# Refining a nanobody against a bacterial DUF4314 protein

The target is a DUF4314 domain-containing protein from Bacteria, possibly shown as a single domain.

Target: MELEVGDSVIVKTGVVDPDFGFDIGGWQGRVKEVDDDDMVFIAWDSVTLQQMGLDLIIRCENENLDWQVMTLWQTEVEKTMSRDSKKDVISATSVLKLEIIDDPRFNAYQ

Starting nanobody, numbered sequentially along the chain: QVQLQESGGGLVQAGGSLRLSCAASEHSSSILQMGWFRQAPGKEREFVAAIQKFGGITYYADSVKGRFTISRDNAKRTQYLQMSSLKPEDTAVYYCAAANLRWPTISESNFDYWGQGTQVTVSS

Structure prediction before any mutation:
């Protein structure tokens, strides 16, 4: 399957993040870039961001990781239908950022 | 083993421009992010800029936003830092760094490979 910028994709069942071990099967987002060497850069959609969980997002913030995006192998994802808009992503992100700064687990002074 | 080689440092007057380059010694699909850190004498090393190798997504320290631009040339395994509107406080040793994490980061502890550094001196 050939992926293009702007395509909506879903992460295949059983895929885990190899760096931190999070189960990311079923996460969905939009392709931001595709390279010739079988990798894809994905921005998560609003539904995934809302389901990701504040525990995970706080951990990413405290470890200076960008929770909004991920690089995956093209074989780890497949095309799907879009389930939100880019406006929805902006809205969800804004809400989450406000929740982060009020959470006592967040370390603002790293 | 990935080795990083910086070039392009030097002396420049305030308001001037300089372009740093960093080349990786090997073709590695596991290098997913490259970036720049800098260290002025007597200070902690600080993040400057980073770019996803394949995604074109960039991150900048607040102190350099609008003045510095990071870019990449995957065919050459090289990243560039275009520095404009340089100030004396930009004087530092600039280090190229690379990370293989799937999640972009600005934390130096998450960068596994480092260059030797190149001096940038901005005179008033």

No laboratory measurements were used here: the structures and the binding effects alike are computed predictions.

## CDR3 at Arg102 and Trp103

Problem: In the starting design, the binder's Gly55 uses its backbone to hydrogen-bond the target's Glu33, while its Trp103 lies against the target's Phe22, Trp27, Cys60, Leu65 and Met70. What happens with Gly55 to Tyr and Trp103 to Leu together?

Solution: Predicted affinity falls sharply, and the working design stays as it was. The model settles on no reliable placement for either new residue. Leucine is smaller than tryptophan and not aromatic, so it probably fills the greasy site less well, though the pair can't be separated.

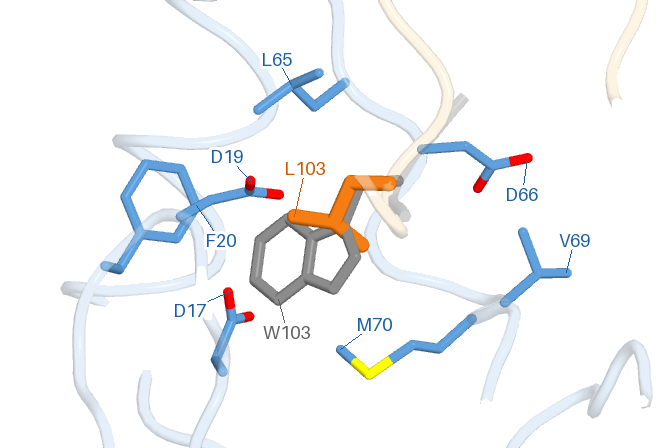
Trp103 to Leu near the target's Phe20, Leu65 and Met70, with the old side chain in gray, the new one in orange and the target in blue. In every panel, a dashed line is a polar contact in that particular model; the text counts only contacts that most of the models share.

Problem: The binder's Arg102 forms a salt bridge with the target's Glu76, touches Pro18, Met70 and Thr71, and adds backbone hydrogen bonds to Asp19 and Thr71. Leu32 rests on Met39 and Thr71, and Ile106 meets Asn64. Can the interface take Arg102 to Gly, Leu32 to Tyr and Ile106 to Asp?

Solution: This variant is predicted to bind far worse and is dropped. Its interface is not confidently modelled. Glycine has no side chain to pair with Glu76, a plausible part of the loss, but three substitutions share the blame.

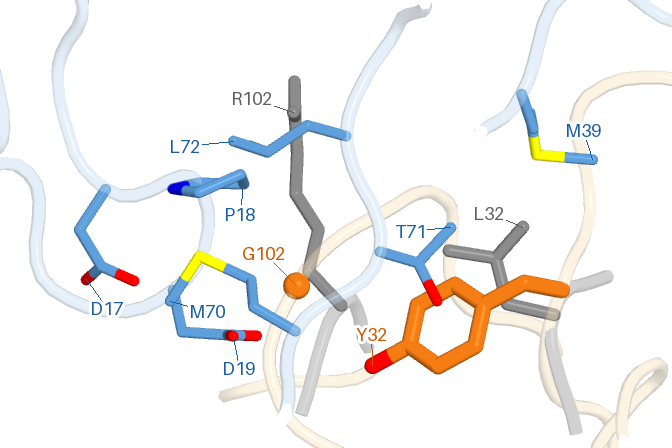
Arg102 to Gly and Leu32 to Tyr, with the target's Asp19, Met39, Met70 and Thr71.

Problem: Arg102 to Val is now tried alone, against the same salt bridge, packing and backbone bonds. Can a greasy side chain stand in for arginine?

Solution: In silico, the variant underperforms the working design by a wide margin, so Arg102 stays. With a single substitution, the drop belongs to this position. Valine carries no charge to answer the target's Glu76, which is the likeliest reason; the model gives no trustworthy contacts for it.

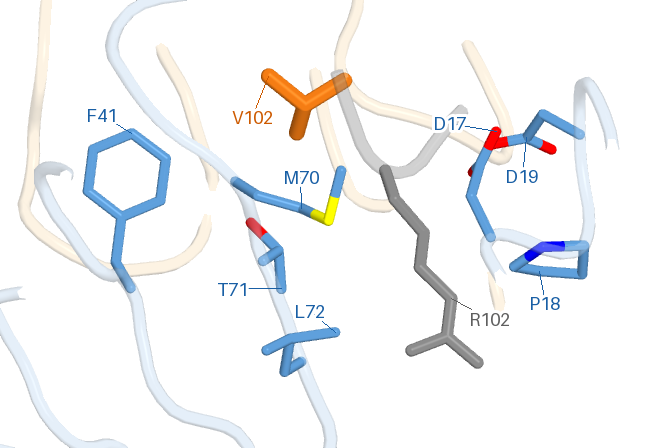
Arg102 to Val, laid onto the earlier design's pose, near the target's Pro18, Asp19, Met70 and Thr71.

Problem: The binder's Gly56 makes a backbone hydrogen bond to the target's Glu33. Trp103 sits in its greasy site, and Pro104 touches Phe41, Asp66 and Val69 while pairing backbone to backbone with Asp66. How do Gly56 to Ser, Trp103 to Ile and Pro104 to Tyr fare together?

Solution: Predicted binding is weaker, and none of the three is kept. Ser56 still hydrogen-bonds Glu33, now through its side chain. Ile103 reaches Phe20, Phe22, Leu65 and Met70 but loses Trp27 and Cys60; Tyr104 keeps only the backbone pairing, and the binder's Ser107 leaves Asn64. Less greasy contact at 103 and 104 may explain the drop.

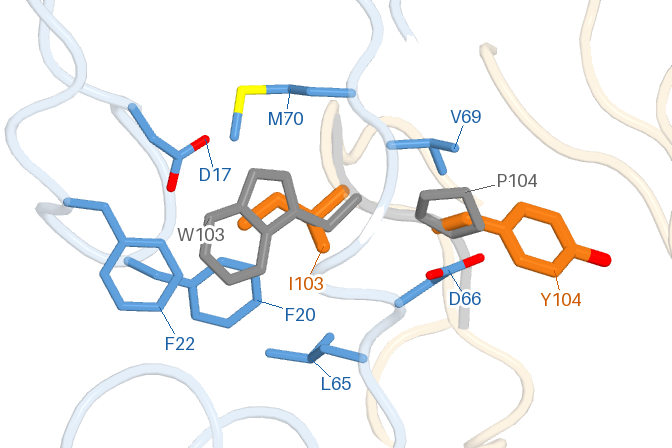
Trp103 to Ile and Pro104 to Tyr beside the target's Phe22, Leu65, Asp66 and Val69.

## CDR1 and CDR2 beside the third loop

Problem: The binder's Thr105 and Asn110 use their side chains to hydrogen-bond the backbones of the target's Asn64 and Glu63, and Leu32 covers Met39 and Thr71. What follows from Thr105 to Ile, Asn110 to Ser and Leu32 to Ile?

Solution: The variant is predicted to bind worse, and the working design is unchanged. Its contacts cannot be read with confidence. Isoleucine has no polar group to replace Thr105's hydrogen bond, a likely cost, though the other two substitutions may contribute.

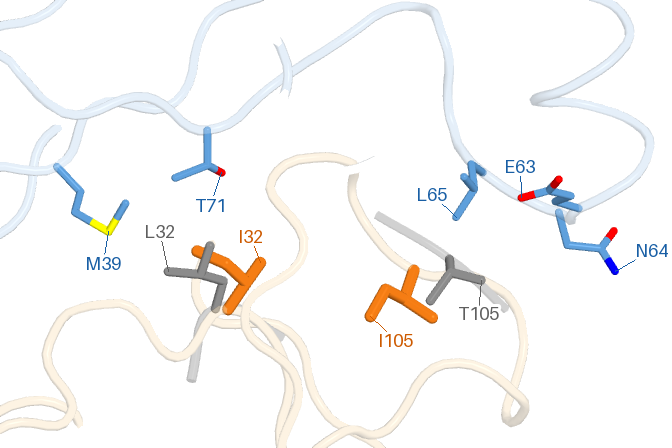
Leu32 to Ile and Thr105 to Ile, with the target's Met39, Asn64 and Thr71.

Problem: The binder's Tyr59 both hydrogen-bonds and lies against the target's Asp66. Gly55 holds Glu33 through its backbone, and Ile106 pairs with Asn64 backbone to backbone. Do Tyr59 to Asn, Gly55 to Thr and Ile106 to Leu preserve binding?

Solution: Predicted affinity drops by a large margin, and all three are set aside. No dependable interface emerges. Asparagine is polar but lacks tyrosine's aromatic ring, so it may cover Asp66 poorly; the individual effects remain unknown.

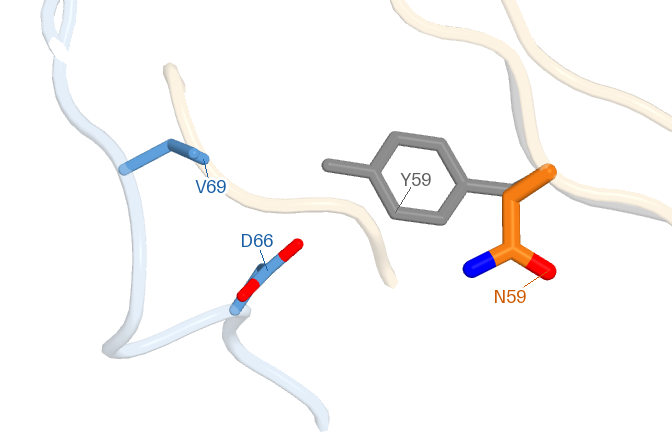
Tyr59 to Asn, laid onto the earlier design's pose, near the target's Asp66 and Val69.

Problem: The binder's Phe54 sits on the target's Asp35 and Met39, Leu101 on Asp19 and Phe20, and Ser29 only grazes Met39 and Trp73. Would Phe54 to Tyr, Leu101 to Glu and Ser29 to Lys help?

Solution: Far from it: the variant is predicted to bind much worse, and the working design stands. The new contacts are unresolved. A negative Glu101 would probably be repelled by the target's Asp19, but the result doesn't isolate that effect.

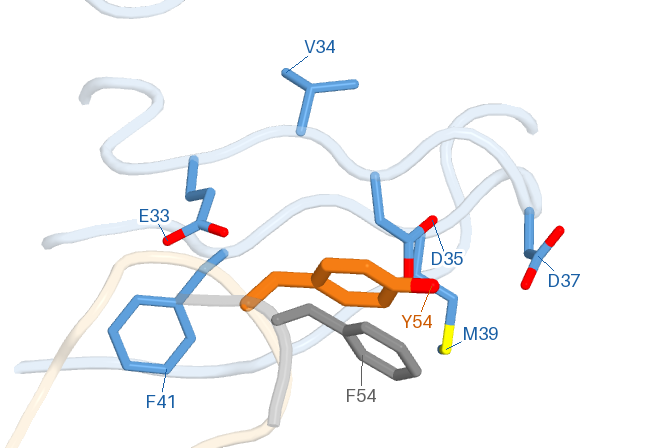
Phe54 to Tyr, laid onto the earlier design's pose, near the target's Asp35, Met39 and Phe41.

## Arg102, Leu101 and the end of CDR3

Problem: Arg102 to Leu is paired with Asn110 to Gln. The old arginine bridges to the target's Glu76, and the old asparagine's side chain bonds to the backbone of Glu63. Does a longer greasy residue at 102, beside a longer amide at 110, do the job?

Solution: Predicted binding is much weaker, so neither substitution is carried forward. The modelled placement is unreliable. Leucine, like valine, cannot form the salt bridge with Glu76, which probably matters here too, while the part played by Gln110 is unclear.

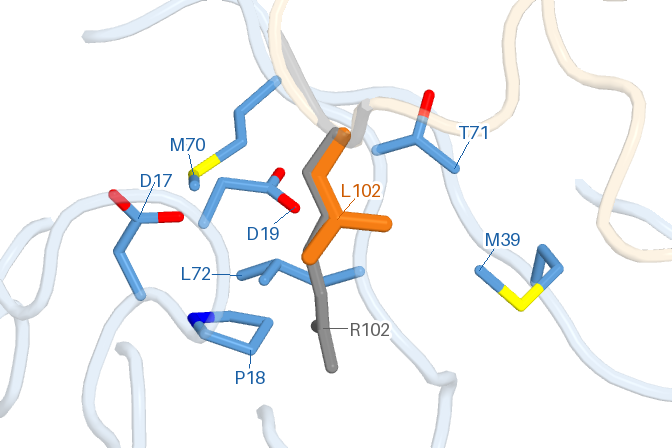
Arg102 to Leu near the target's Pro18, Asp19, Met70 and Thr71.

Problem: The binder's Leu101 touches the target's Asp19 and Phe20, and its neighbor Asn100 makes only marginal contact with Asp19. Could Leu101 to Arg, with Asn100 to Leu, exploit the acidic Asp19?

Solution: The variant underperforms in silico, and the working design keeps both original residues. Arg101 does lie against Asp19, and also Leu65, but contact with Phe20 is gone; Leu100 has no lasting contact. Giving up a greasy residue beside Phe20 may cost more than the added charge returns.

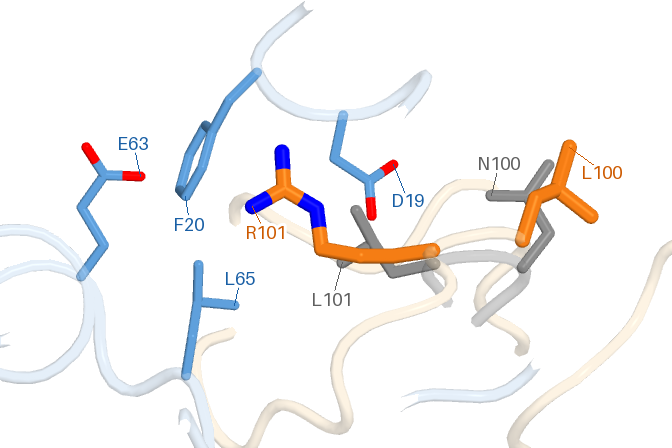
Leu101 to Arg and Asn100 to Leu, with the target's Asp19, Phe20 and Leu65.

## Positions 106, 53 and 32

Problem: The binder's Ile106 pairs backbone to backbone with the target's Asn64 and also rests its side chain there. What does Ile106 to Thr do on its own?

Solution: Predicted affinity rises, and Thr106 joins the working design. The backbone pairing survives, but the side-chain packing on Asn64 disappears, as does that of the binder's Ser107. The contacts therefore don't explain the gain; threonine's greater polarity may simply suit this polar neighbor.

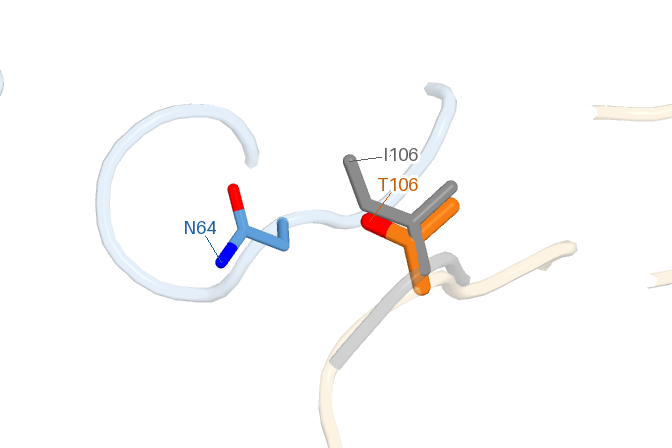
Ile106 to Thr beside the target's Asn64.

Problem: In the working design, the binder's Lys53 forms salt bridges with the target's Asp35 and Asp37, Leu32 touches Thr71, and Ser30 has no steady contact. How does the interface respond to Lys53 to Arg, Leu32 to Gly and Ser30 to Met?

Solution: It is predicted to bind far worse, and the substitutions are discarded. Arg53 keeps the bridge to Asp35 and touches Met39, but loses Asp37. Met30 gains Trp73, Asn110 regains its bond to the Glu63 backbone, and Gly32 touches nothing. Lost charge pairing and lost greasy surface are both plausible causes.

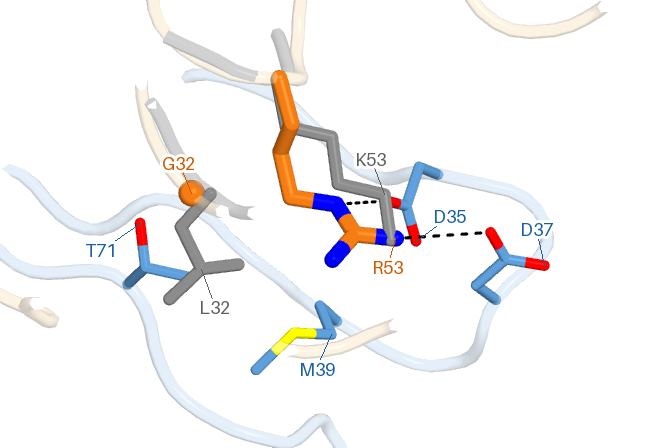
Lys53 to Arg and Leu32 to Gly, with the target's Asp35, Asp37, Met39 and Thr71.

## Arg102 with Trp103 and Tyr59

Problem: The binder's Trp103 now hydrogen-bonds the target's Asp17 and touches a broad patch including Phe20, Phe22, Trp27, Cys60, Leu65, Trp67 and Met70. Arg102 keeps its bridge to Glu76. Can Trp103 to Phe and Arg102 to Gln hold on?

Solution: Predicted affinity decreases steeply, and the working design is retained. The new interface is too uncertain to interpret. Glutamine is polar but uncharged, so it cannot replace the salt bridge; phenylalanine stays aromatic but is smaller. Either change could contribute.

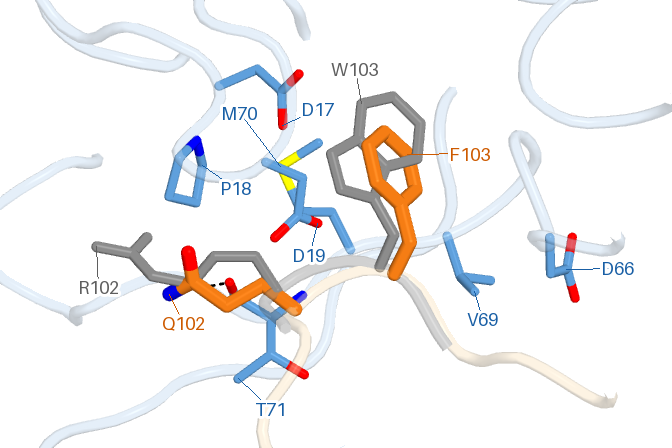
Trp103 to Phe and Arg102 to Gln near the target's Asp17, Asp19, Met70 and Thr71.

Problem: Arg102 to Gln returns, this time with Tyr59 to Arg. The old Tyr59 hydrogen-bonds and covers the target's Asp66. Might a positive charge there compensate?

Solution: The model says no, with much weaker predicted binding, and both original residues remain. No contacts are modelled reliably. Loss of the charge facing Glu76 is again a likely factor, but Arg59 is not tested separately.

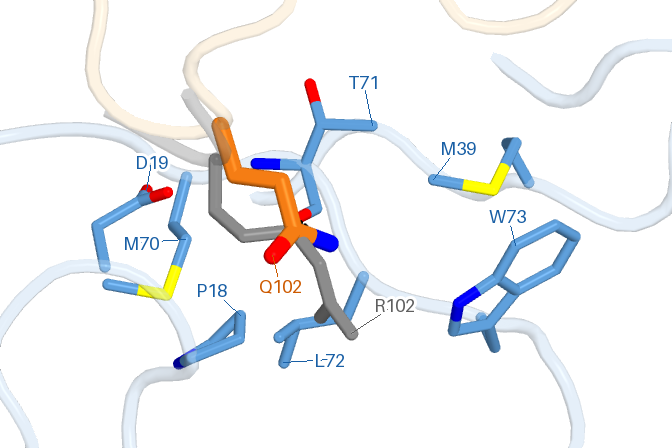
Arg102 to Gln near the target's Pro18, Asp19, Met70 and Thr71.

## CDR1, Pro104 and the CDR2 contacts

Problem: The binder's Pro104 touches the target's Asp66 and Val69 and pairs with Asp66 through the backbone, while Leu32 touches Thr71. What do Pro104 to Leu and Leu32 to His change?

Solution: Predicted binding is weaker, so neither is adopted. Leu104 keeps the backbone pairing and reaches Phe41 and Val69, and His32 touches Met39 and Thr71. Elsewhere, the binder's Trp103 loses Phe22 and Leu65 while gaining Asp19, Phe54 loses Thr71, and His27 gains Asp37. The lost greasy contacts around Trp103 may outweigh the local gains.

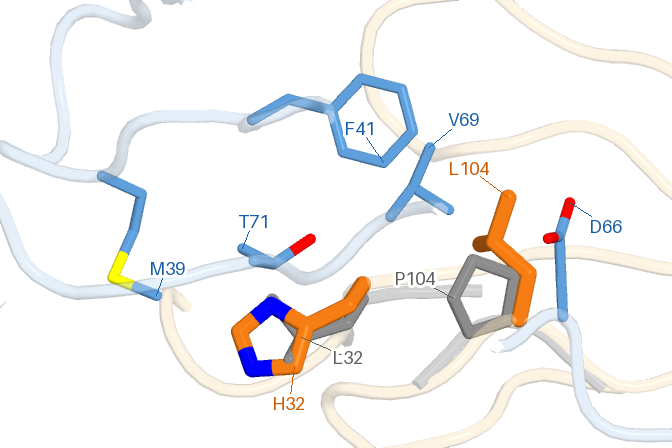
Pro104 to Leu and Leu32 to His, with the target's Met39, Phe41, Val69 and Thr71.

Problem: The binder's Phe54 lies across the target's Glu33, Asp35, Met39, Phe41 and Thr71, and Ile57 touches Phe41. Do the smaller Phe54 to Val and the similar-sized Ile57 to Leu work here?

Solution: The variant outperforms the working design in silico, and both substitutions are carried forward. Val54 gives up Thr71 but gains Val34 and Val40; Leu57 still meets Phe41. A compact greasy residue may suit this patch, although the gain is shared by the pair.

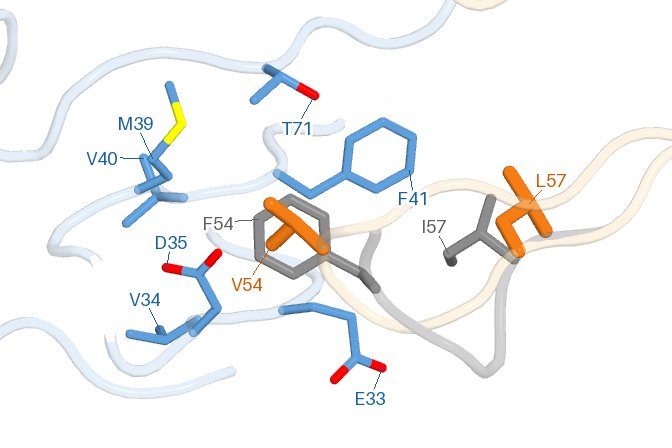
Phe54 to Val and Ile57 to Leu near the target's Glu33, Met39, Val40 and Phe41.

Problem: The binder's Leu57 touches the target's Phe41, Ser29 only brushes Asp37, and Ala99 has no steady contact. What comes of Leu57 to Pro, Ser29 to His and Ala99 to Ser?

Solution: Predicted affinity increases, and all three enter the working design. Pro57 keeps Phe41 and adds Glu33, His29 now rests on Asp37, and Ser99 still touches nothing on the target. The added contacts at 57 and 29 may help, but no single substitution can claim the gain.

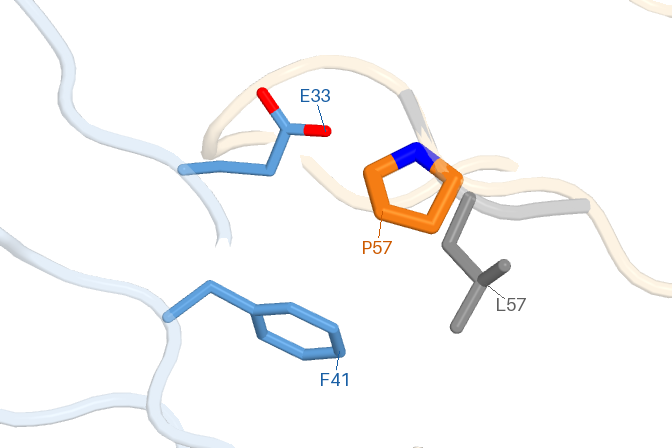
Leu57 to Pro beside the target's Glu33 and Phe41.

The best design overall carries His29, Val54, Pro57, Ser99 and Thr106, and its predicted affinity is far higher than that of the starting nanobody.

Final nanobody: QVQLQESGGGLVQAGGSLRLSCAASEHSHSILQMGWFRQAPGKEREFVAAIQKVGGPTYYADSVKGRFTISRDNAKRTQYLQMSSLKPEDTAVYYCAASNLRWPTTSESNFDYWGQGTQVTVSS

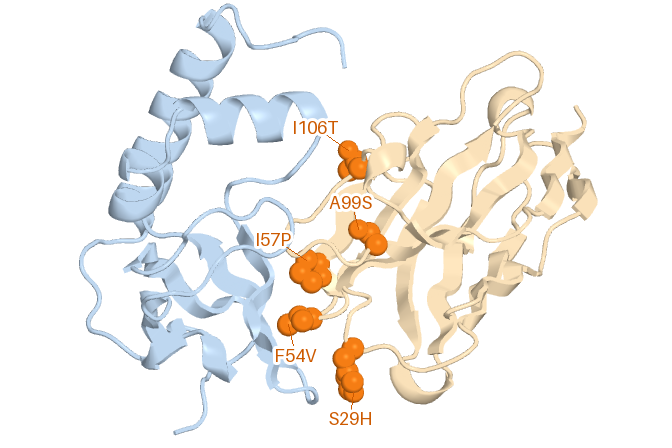
The whole final complex, with the target in pale blue, the binder in pale orange and the side chains that differ from the start as orange spheres.

## What this target wants from a binder

The predictions most clearly favor a positive charge at binder position 102, facing the target's Glu76. Valine alone there is far worse, and every variant with glycine, leucine or glutamine there also falls sharply.

Position 103 appears to want tryptophan's large aromatic surface against the target's greasy patch around Phe20, Leu65 and Met70. Leucine, isoleucine and phenylalanine all appear in weaker variants, though never alone. Leu101, Tyr59, Pro104 and Thr105 are likewise best kept on present evidence: greasy beside Asp19 and Phe20, aromatic and polar at Asp66, compact at Val69, and polar at the Asn64 backbone.

In CDR2, the predictions favor lysine at 53 near Asp35 and Asp37, and small greasy residues at 54 and 57 against Met39 and Phe41. Glycine at 55 and 56 is the safer choice near Glu33. In CDR1, leucine at 32 has no better replacement among those tried, and histidine at 29 is promising beside Asp37. Threonine at 106 is the one gain tied to a single substitution.

The main things to avoid are removing the charge at 102, shrinking Trp103, and placing a negative charge near Asp19. Apart from positions 102 and 106, these lessons rest on combined substitutions and remain tentative.